# Edits to a minibinder for the C-terminal domain of RNA helicase 22

The target is the helicase C-terminal domain of DEAD-box ATP-dependent RNA helicase 22 from Arabidopsis thaliana, and the starting design is a 77-residue minibinder. All structures and binding effects described here are computed, and none has been measured.

Target sequence: QVDALIEAVKNNNNTNTERTMVFANTVEAVEAVADILEKASIQCYRYHKNHKLDERANILADFRETGGVFVCTDAAARGVDVPNVSHVIQADFASSAVDFLHRIGRTARAGQYGTVTSLYTEANRDLVEAIREAVKMGQPVETAFSRKRGFRNKVKKRA

Starting design: ELELDEDEVLVTVTVEYDGEEYTFTVKFNPDKVAQYYELDEVYIYAIRDLDGNIKFLIEFKDQPGIIYAVVRYENLQ

Modelled complex:
Amino acid sequence: QVDALIEAVKNNNNTNTERTMVFANTVEAVEAVADILEKASIQCYRYHKNHKLDERANILADFRETGGVFVCTDAAARGVDVPNVSHVIQADFASSAVDFLHRIGRTARAGQYGTVTSLYTEANRDLVEAIREAVKMGQPVETAFSRKRGFRNKVKKRA
Amino acid sequence: ELELDEDEVLVTVTVEYDGEEYTFTVKFNPDKVAQYYELDEVYIYAIRDLDGNIKFLIEFKDQPGIIYAVVRYENLQ
């Protein structure tokens, strides 16, 4: 949701030395997110495979040095070597366990403070609940992303 | 106050929420893959990242749909 995205970025709206990463699931979503932020007067970097390699290297170097808001896909972010960021935003909820854990792993490292803000819609509610259930059962989060092991409490719950 | 089983340690988890700092103490078993805690104001999820490192995620009951990763945790006794 547009307003929730803008608020999530602004709530971590400190100096331009802060590093915020915003993940979207597709190149088109990255561009849409970046357009929304810029329309709200929030400057950001757009990072995905449609930019030339030299351009991407410059964007990354600038983000690493200056900070700011870095809007990217999971695929493009795999090659990004950025120190601990202070804030991670899931503009689209991750659709795979690897992407989910990779996004979370960008922040809150080695005793440093970090925040993950995950925006999700009605379409994601079942997945978010499956994540909660997997953890409650002591299972890896990956279990929530697999439909083949779709073990759920479909019968009466214990009191 | 908390009694520990032989495989448990105390962990203090700290998060900043709405400009305020919150601290929670939970019994943590480092041998488990995932652990869940329901406290008065929050749900806490202990999970493993891709490198096997522990991450504590916090969901405040009055802010459903937002999950905070916890930055600081001290310490396993």

The binder lays its strands across a helical surface and a neighboring strand of the target. Binder Val33, Ala34, Tyr36, Tyr45 and Ile47 cover the target region from Arg132 to Val141, and binder Glu59 forms a salt bridge with Arg132. Binder Leu50 and Leu57 rest on the helix carrying Leu101, His102 and Ile104, while Lys55 hydrogen-bonds to the backbone of target Ala108. Binder Glu16, Ala69 and Val71 meet the target around Ala108 and from Tyr113 to Val116.

Each round edits the template, meaning the best design so far, and is judged against it.

Round 1. Applied to the starting design, Ala34→Ile + Tyr36→Trp is predicted to be severely detrimental to binding. In the template, loop residue Ala34 lies against target Val135 and Gly138, and Tyr36, on the third strand, against Val135 and Lys136. The edited binder cannot be placed with confidence, so there are no new contacts to compare. Enlarging both side chains may crowd this patch, but the round cannot apportion the blame. The template stands.

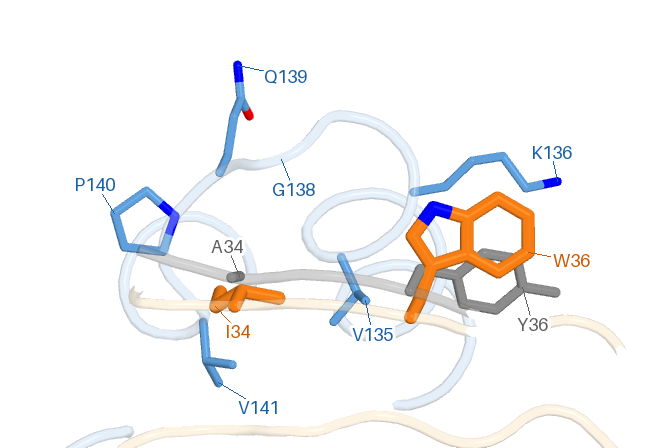
Ala34→Ile + Tyr36→Trp near target Val135, Lys136 and Gly138, with old side chains in gray, new ones in orange and target residues in blue. Only one of the repeated predictions is pictured each time, with dashes for its possible hydrogen bonds; the text counts only contacts that most of the models share.

Round 2. Lys55→Met may render the binder more potent than the template. On the fifth strand, the lysine's hydrogen bond to the target Ala108 backbone gives way to methionine packing against target Ile104. Methionine keeps a long, flexible chain without the charge, which probably suits a hydrophobic neighbor and avoids the cost of stripping water from an ammonium group. Met55 enters the template.

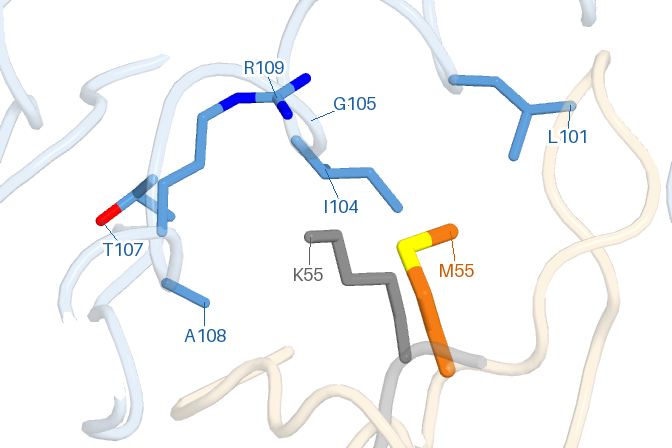
Lys55→Met beside target Leu101, Ile104 and Ala108.

Round 3. With Thr14→Ile, predicted binding goes down. Neither side chain at this first-strand position keeps a steady hold on the target, and the one gain lies elsewhere, between binder Ile66 and target Thr117. The contacts do not explain the decline. Thr14 stays.

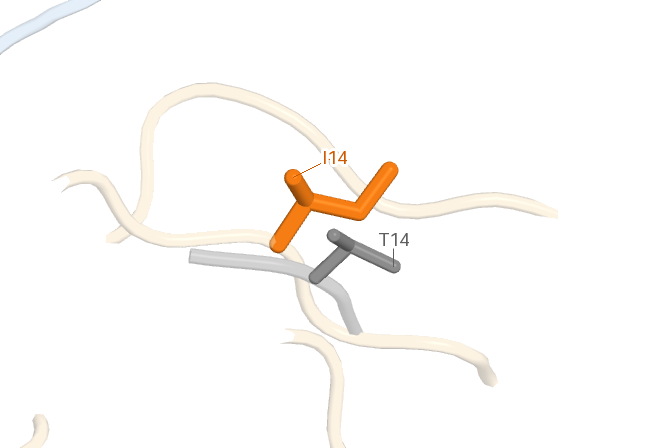
Thr14→Ile, with no target residue near enough to be drawn.

Round 4. If the binder is given Arg72→Val, it is expected to bind less well. Arg72, on the sixth strand, hydrogen-bonds to the backbone of target Gly105 and Ala108, despite lying near the like-charged Arg109. Valine makes no lasting contact, and the binder shifts, gaining backbone hydrogen bonds from its Gly65 and Ala69 to target Ser118 and Gly114. The arginine's bonds appear to be worth more than these gains and the relief from repulsion. Arg72 is retained.

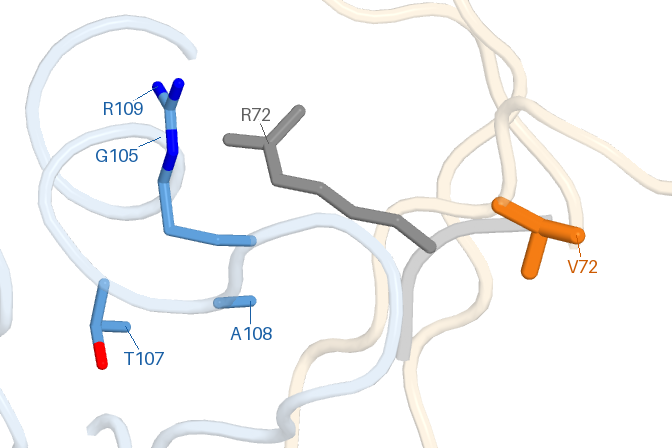
Arg72→Val near target Gly105, Thr107, Ala108 and Arg109.

Round 5. The pair Arg48→Lys + Ile67→Phe is computed to be strongly unfavorable. Position 48, on the fourth strand, only grazes target Leu101 with either side chain. Ile67, on the sixth, brushes target Val116 and Thr117, whereas Phe67 makes a backbone hydrogen bond with Val116. Binder Thr14, Tyr68 and Val70 also gain packing, so the contacts offer no clear reason for the loss, and neither edit is isolated. Both are dropped.

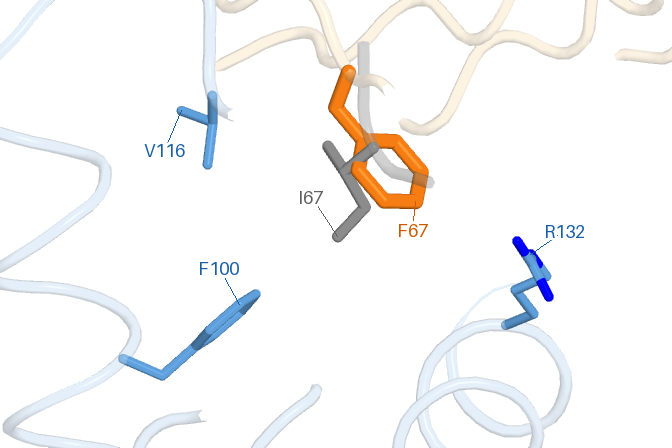
Ile67→Phe with target Phe100, Val116 and Arg132.

Round 6. For Ile47→Leu, the model expects binding to fall sharply. Ile47, on the fourth strand, packs against target Val141, while leucine merely skims Leu101, Val135 and Val141. These side chains are isomers, so shape is the likely cause. Isoleucine branches next to the backbone, which suits a strand and may place its bulk where this hydrophobic patch needs it. The template keeps Ile47.

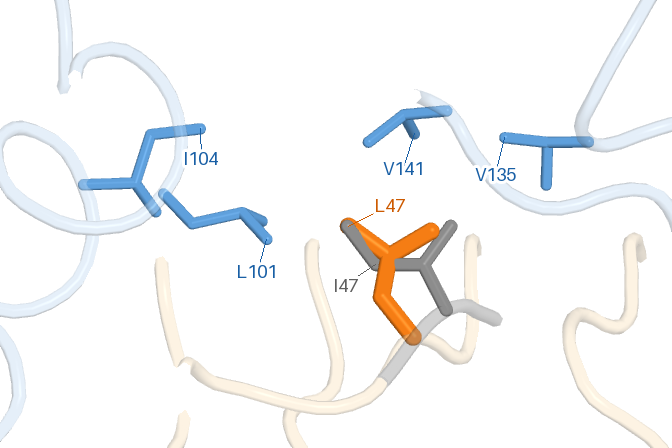
Ile47→Leu among target Leu101, Ile104, Val135 and Val141.

Round 7. Applied to the template, Met55→Leu is predicted to benefit binding. Both residues lean on target Ile104, and binder Ile66 now gains a backbone hydrogen bond with target Ser118. Leucine is more compact and has less freedom to lose on binding, so it may make the same contact at lower cost. The progression from lysine through methionine to leucine suggests a preference for a firm, nonpolar side chain. Leu55 is carried forward.

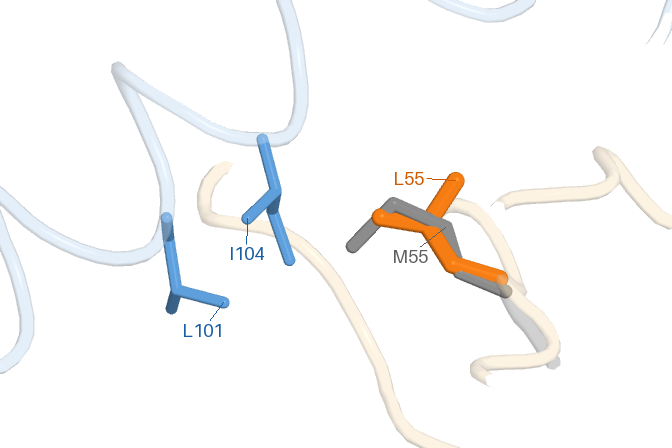
Met55→Leu next to target Leu101 and Ile104.

Round 8. Val70→Phe may leave the binder far less potent than the template. Val70, on the sixth strand, packs against target Thr107 and Ala108 and makes a backbone hydrogen bond with Gly114. Phenylalanine preserves all this and also reaches target Ile104. However, binder Leu55 loses Ile104, Leu57 loses Phe100, and Val15 loses Tyr113. The ring seems to win its contact by displacing its neighbors, and Val70 remains.

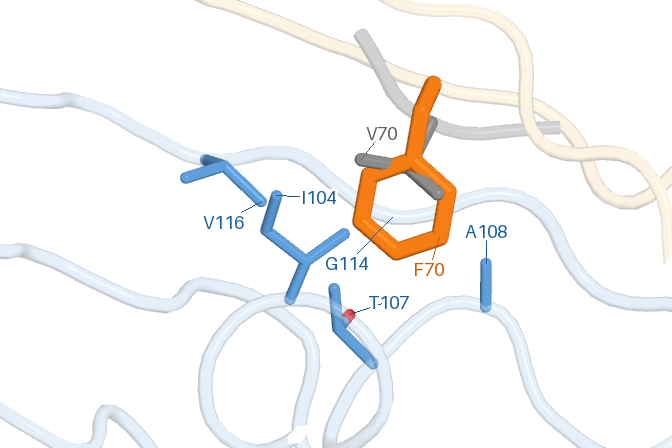
Val70→Phe among target Ile104, Thr107, Ala108, Gly114 and Val116.

Round 9. With Ile66→Leu + Ala69→Tyr, predicted binding goes up. Both positions lie on the sixth strand. Leu66 keeps the backbone bond to target Ser118 and adds packing against Ser118 and Val128. Where Ala69 scarcely reaches target Gly114, Tyr69 lies against Tyr113 and Thr115. Contact with target Phe100 passes from binder Leu57 to Tyr68. Fuller side-chain coverage along the paired strands plausibly explains the gain, though neither edit can be credited alone. Both join the template.

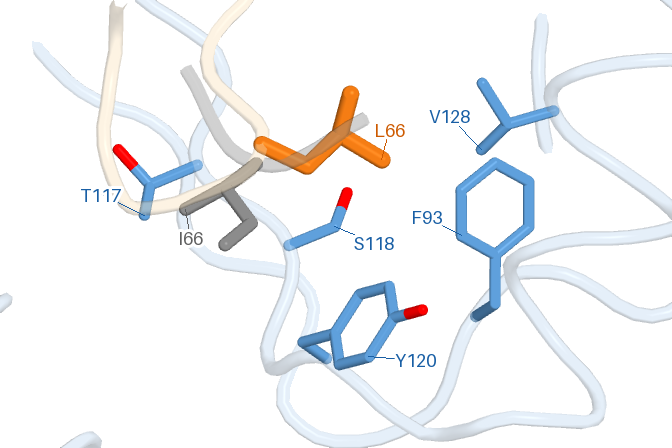
Ile66→Leu with target Phe93, Thr117, Ser118, Tyr120 and Val128.

Round 10. Given Tyr36→Phe, the binder is expected to bind much as before. Either ring packs against target Arg132, Val135 and Lys136, although binder Arg72 loses its packing on target Arg109. The hydroxyl therefore looks dispensable, with the ring presumably covering the valine and the aliphatic stems of the basic residues. Without a gain, Tyr36 stays.

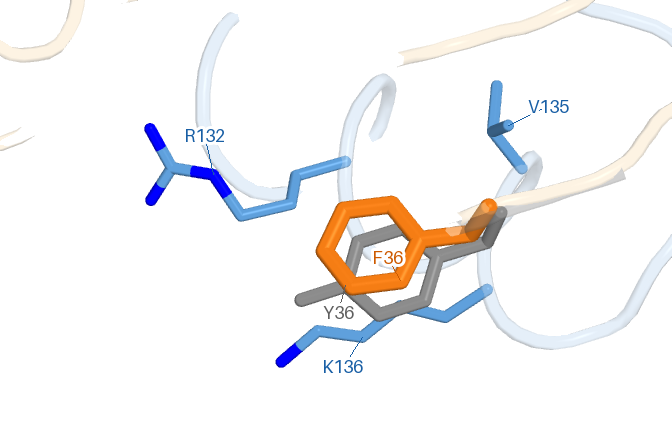
Tyr36→Phe beside target Arg132, Val135 and Lys136.

Round 11. Tyr45→Phe + Leu50→Asp has essentially no computed effect on binding. On the fourth strand, Phe45 still packs against target Arg132 and Val135 but cannot hydrogen-bond to the arginine, and binder Tyr36 and Tyr43 lose their packing on it. In the loop, Leu50 covers target Val98, Leu101 and His102, whereas Asp50 gives these up and lies near the like-charged Glu142. The contacts do not reveal why such losses are tolerated, and one edit could be masking the other. Neither is adopted.

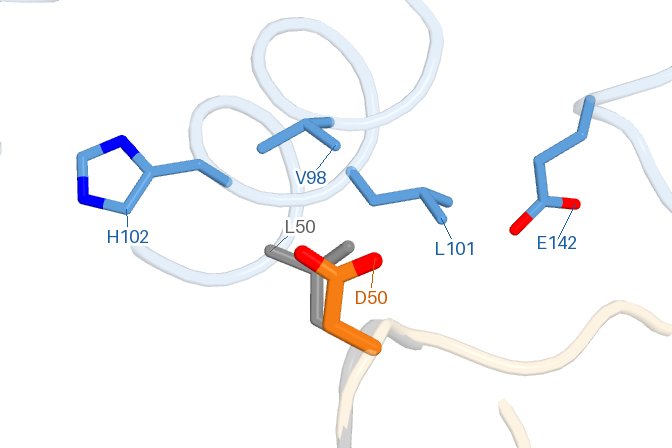
Leu50→Asp near target Val98, Leu101, His102 and Glu142.

Round 12. For Val70→His, the model expects binding to fall steeply. Like phenylalanine, histidine retains the contacts with target Thr107, Ala108 and Gly114 and extends to Ile104. Binder Tyr69 loses target Thr115, while Tyr68 gains Val128. Since a polar ring and a nonpolar ring both fare badly, size or shape is a likelier common cause than polarity. Val70 is kept.

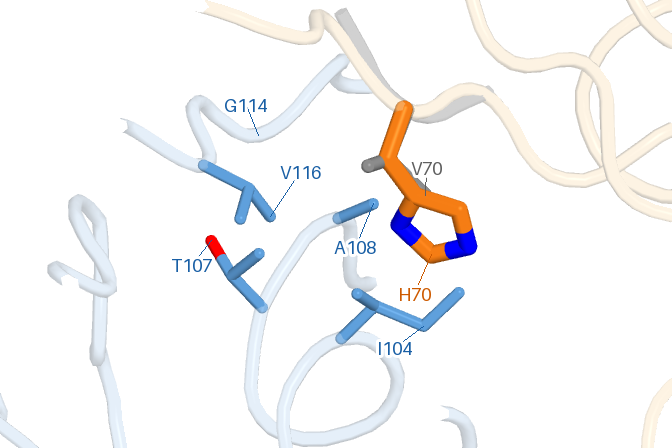
Val70→His among target Ile104, Thr107, Ala108, Gly114 and Val116.

Round 13. Applied together, Tyr69→Leu + Asn75→Ile are predicted to be highly detrimental. Leu69 packs against target Thr107 and Ala108 instead of Tyr113 and Thr115, and binder Val70 loses both Thr107 and its backbone bond to Gly114. Loop residue Asn75 hydrogen-bonds to the target Ala108 backbone and touches Gly111, but isoleucine keeps no stable contact. Disturbed strand pairing and the lost polar anchor could each contribute. The template is unchanged.

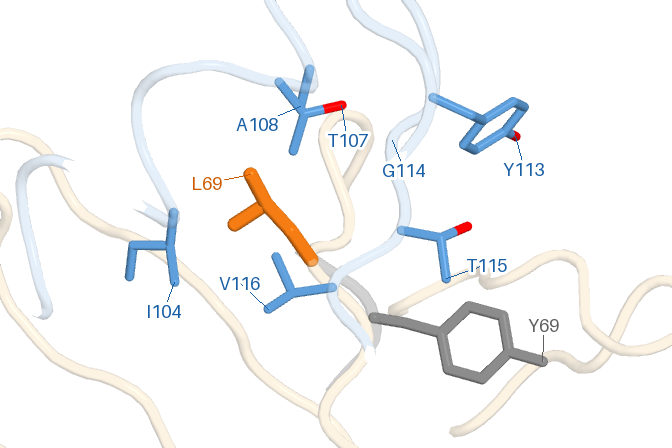
Tyr69→Leu near target Thr107, Ala108, Tyr113, Gly114 and Thr115.

Round 14. Ala34→Ile + Gln35→Glu may leave the binder about as potent as the template. Ile34 adds target Gln139 to the alanine's contacts with Val135 and Gly138, while position 35 hardly meets Val135 in either form. Binder Val33 loses target Pro140, and Leu57 regains Phe100. The tolerance of Ile34 here casts suspicion on Trp36 in round 1, although the template and partner edit differ. Neither edit is retained.

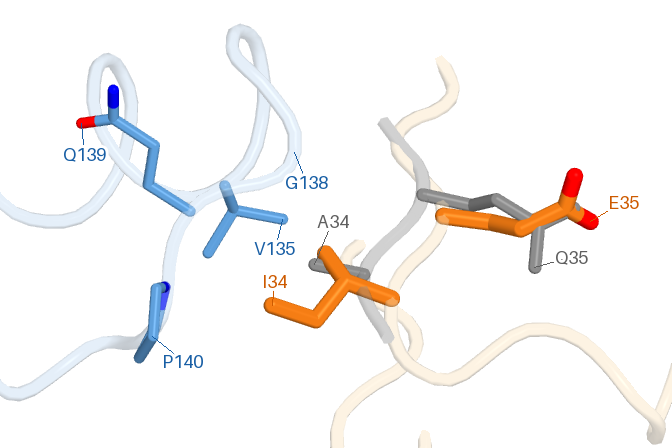
Ala34→Ile + Gln35→Glu beside target Val135, Gly138, Gln139 and Pro140.

Round 15. With Glu59→Gln, predicted binding stays roughly level. The fifth-strand glutamate's salt bridge to target Arg132 disappears, and glutamine only brushes Val128. Binder Tyr43 takes over from Tyr45 in hydrogen-bonding to Arg132, Leu66 and Tyr68 gain packing on target Arg125 and Val128 respectively, and Leu57 loses Ile104. The arginine's access to other partners may explain why the bridge is expendable. Glu59 remains.

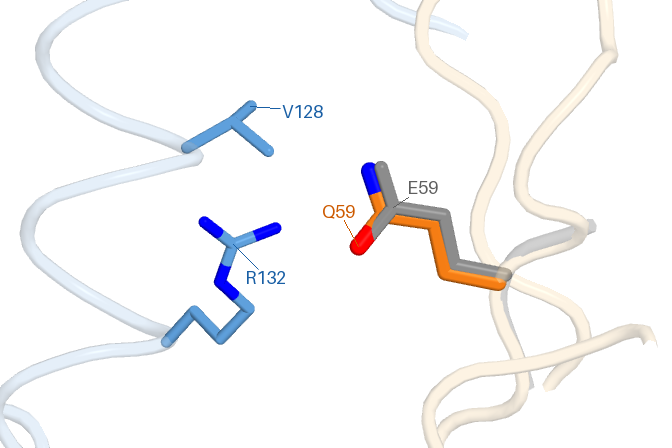
Glu59→Gln near target Val128 and Arg132.

Round 16. If the binder is given Glu16→Asp + Tyr45→Trp, it is expected to bind worse. Asp16 preserves the first strand's backbone hydrogen bond to target Tyr113. Trp45 still covers target Arg132 and Val135 but makes no hydrogen bond to the arginine. Binder Tyr43, Tyr68 and Asn75 lose contacts with target Arg132, Phe100 and Ala108 respectively. Phe45 also lacked the bond in a neutral round, so tryptophan's bulk is a more plausible cause, though Asp16 cannot be excluded. Both edits are set aside.

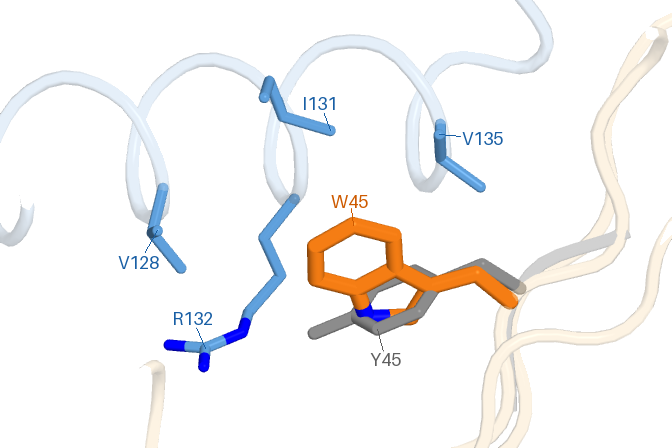
Tyr45→Trp with target Val128, Ile131, Arg132 and Val135.

The best design overall is the template from round 9, carrying Lys55→Leu + Ile66→Leu + Ala69→Tyr. It is predicted to bind far better than the starting design, with a confidently modelled interface.

Final design: ELELDEDEVLVTVTVEYDGEEYTFTVKFNPDKVAQYYELDEVYIYAIRDLDGNILFLIEFKDQPGLIYYVVRYENLQ

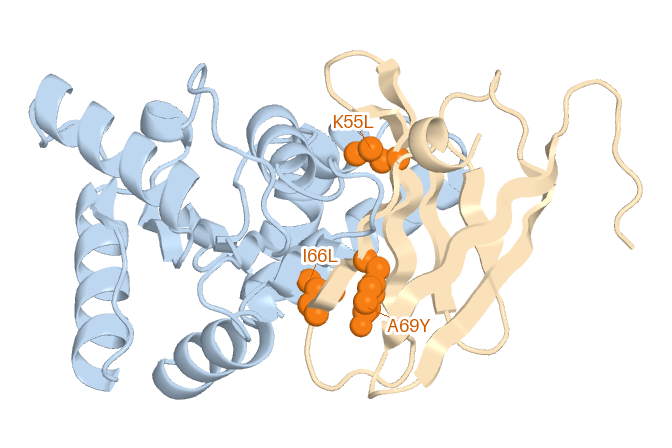
The final complex, with the target in pale blue, the binder in pale orange and the side chains that differ from the start as orange spheres.

The predictions favor a binder that pairs with the target's strand, with the backbones of binder Leu66, Tyr68 and Val70 bonding to target Ser118, Val116 and Gly114. Along that strand, they favor Leu66 and Tyr69 as a pair, covering target Val128, Tyr113 and Thr115, and a small, branched valine at binder position 70. Against the helices, they favor well-fitted aliphatic side chains: leucine at binder position 55 for target Ile104, and isoleucine at 47 for Val135 and Val141.

Binder positions 36 and 45 appear suited to single aromatic rings over target Arg132 and Val135. Around target Ala108, the predictions favor hydrogen-bond donors that reach the backbone, namely binder Arg72 and, less certainly, Asn75. The hydroxyl of binder Tyr36 and the charge of Glu59 seem optional. The changes to avoid in the binder are rings at 70, leucine at 47, valine at 72 and, for unclear reasons, isoleucine at 14. Tryptophan at 36 or 45, and Arg48→Lys + Ile67→Phe, are disfavored on evidence from paired edits only.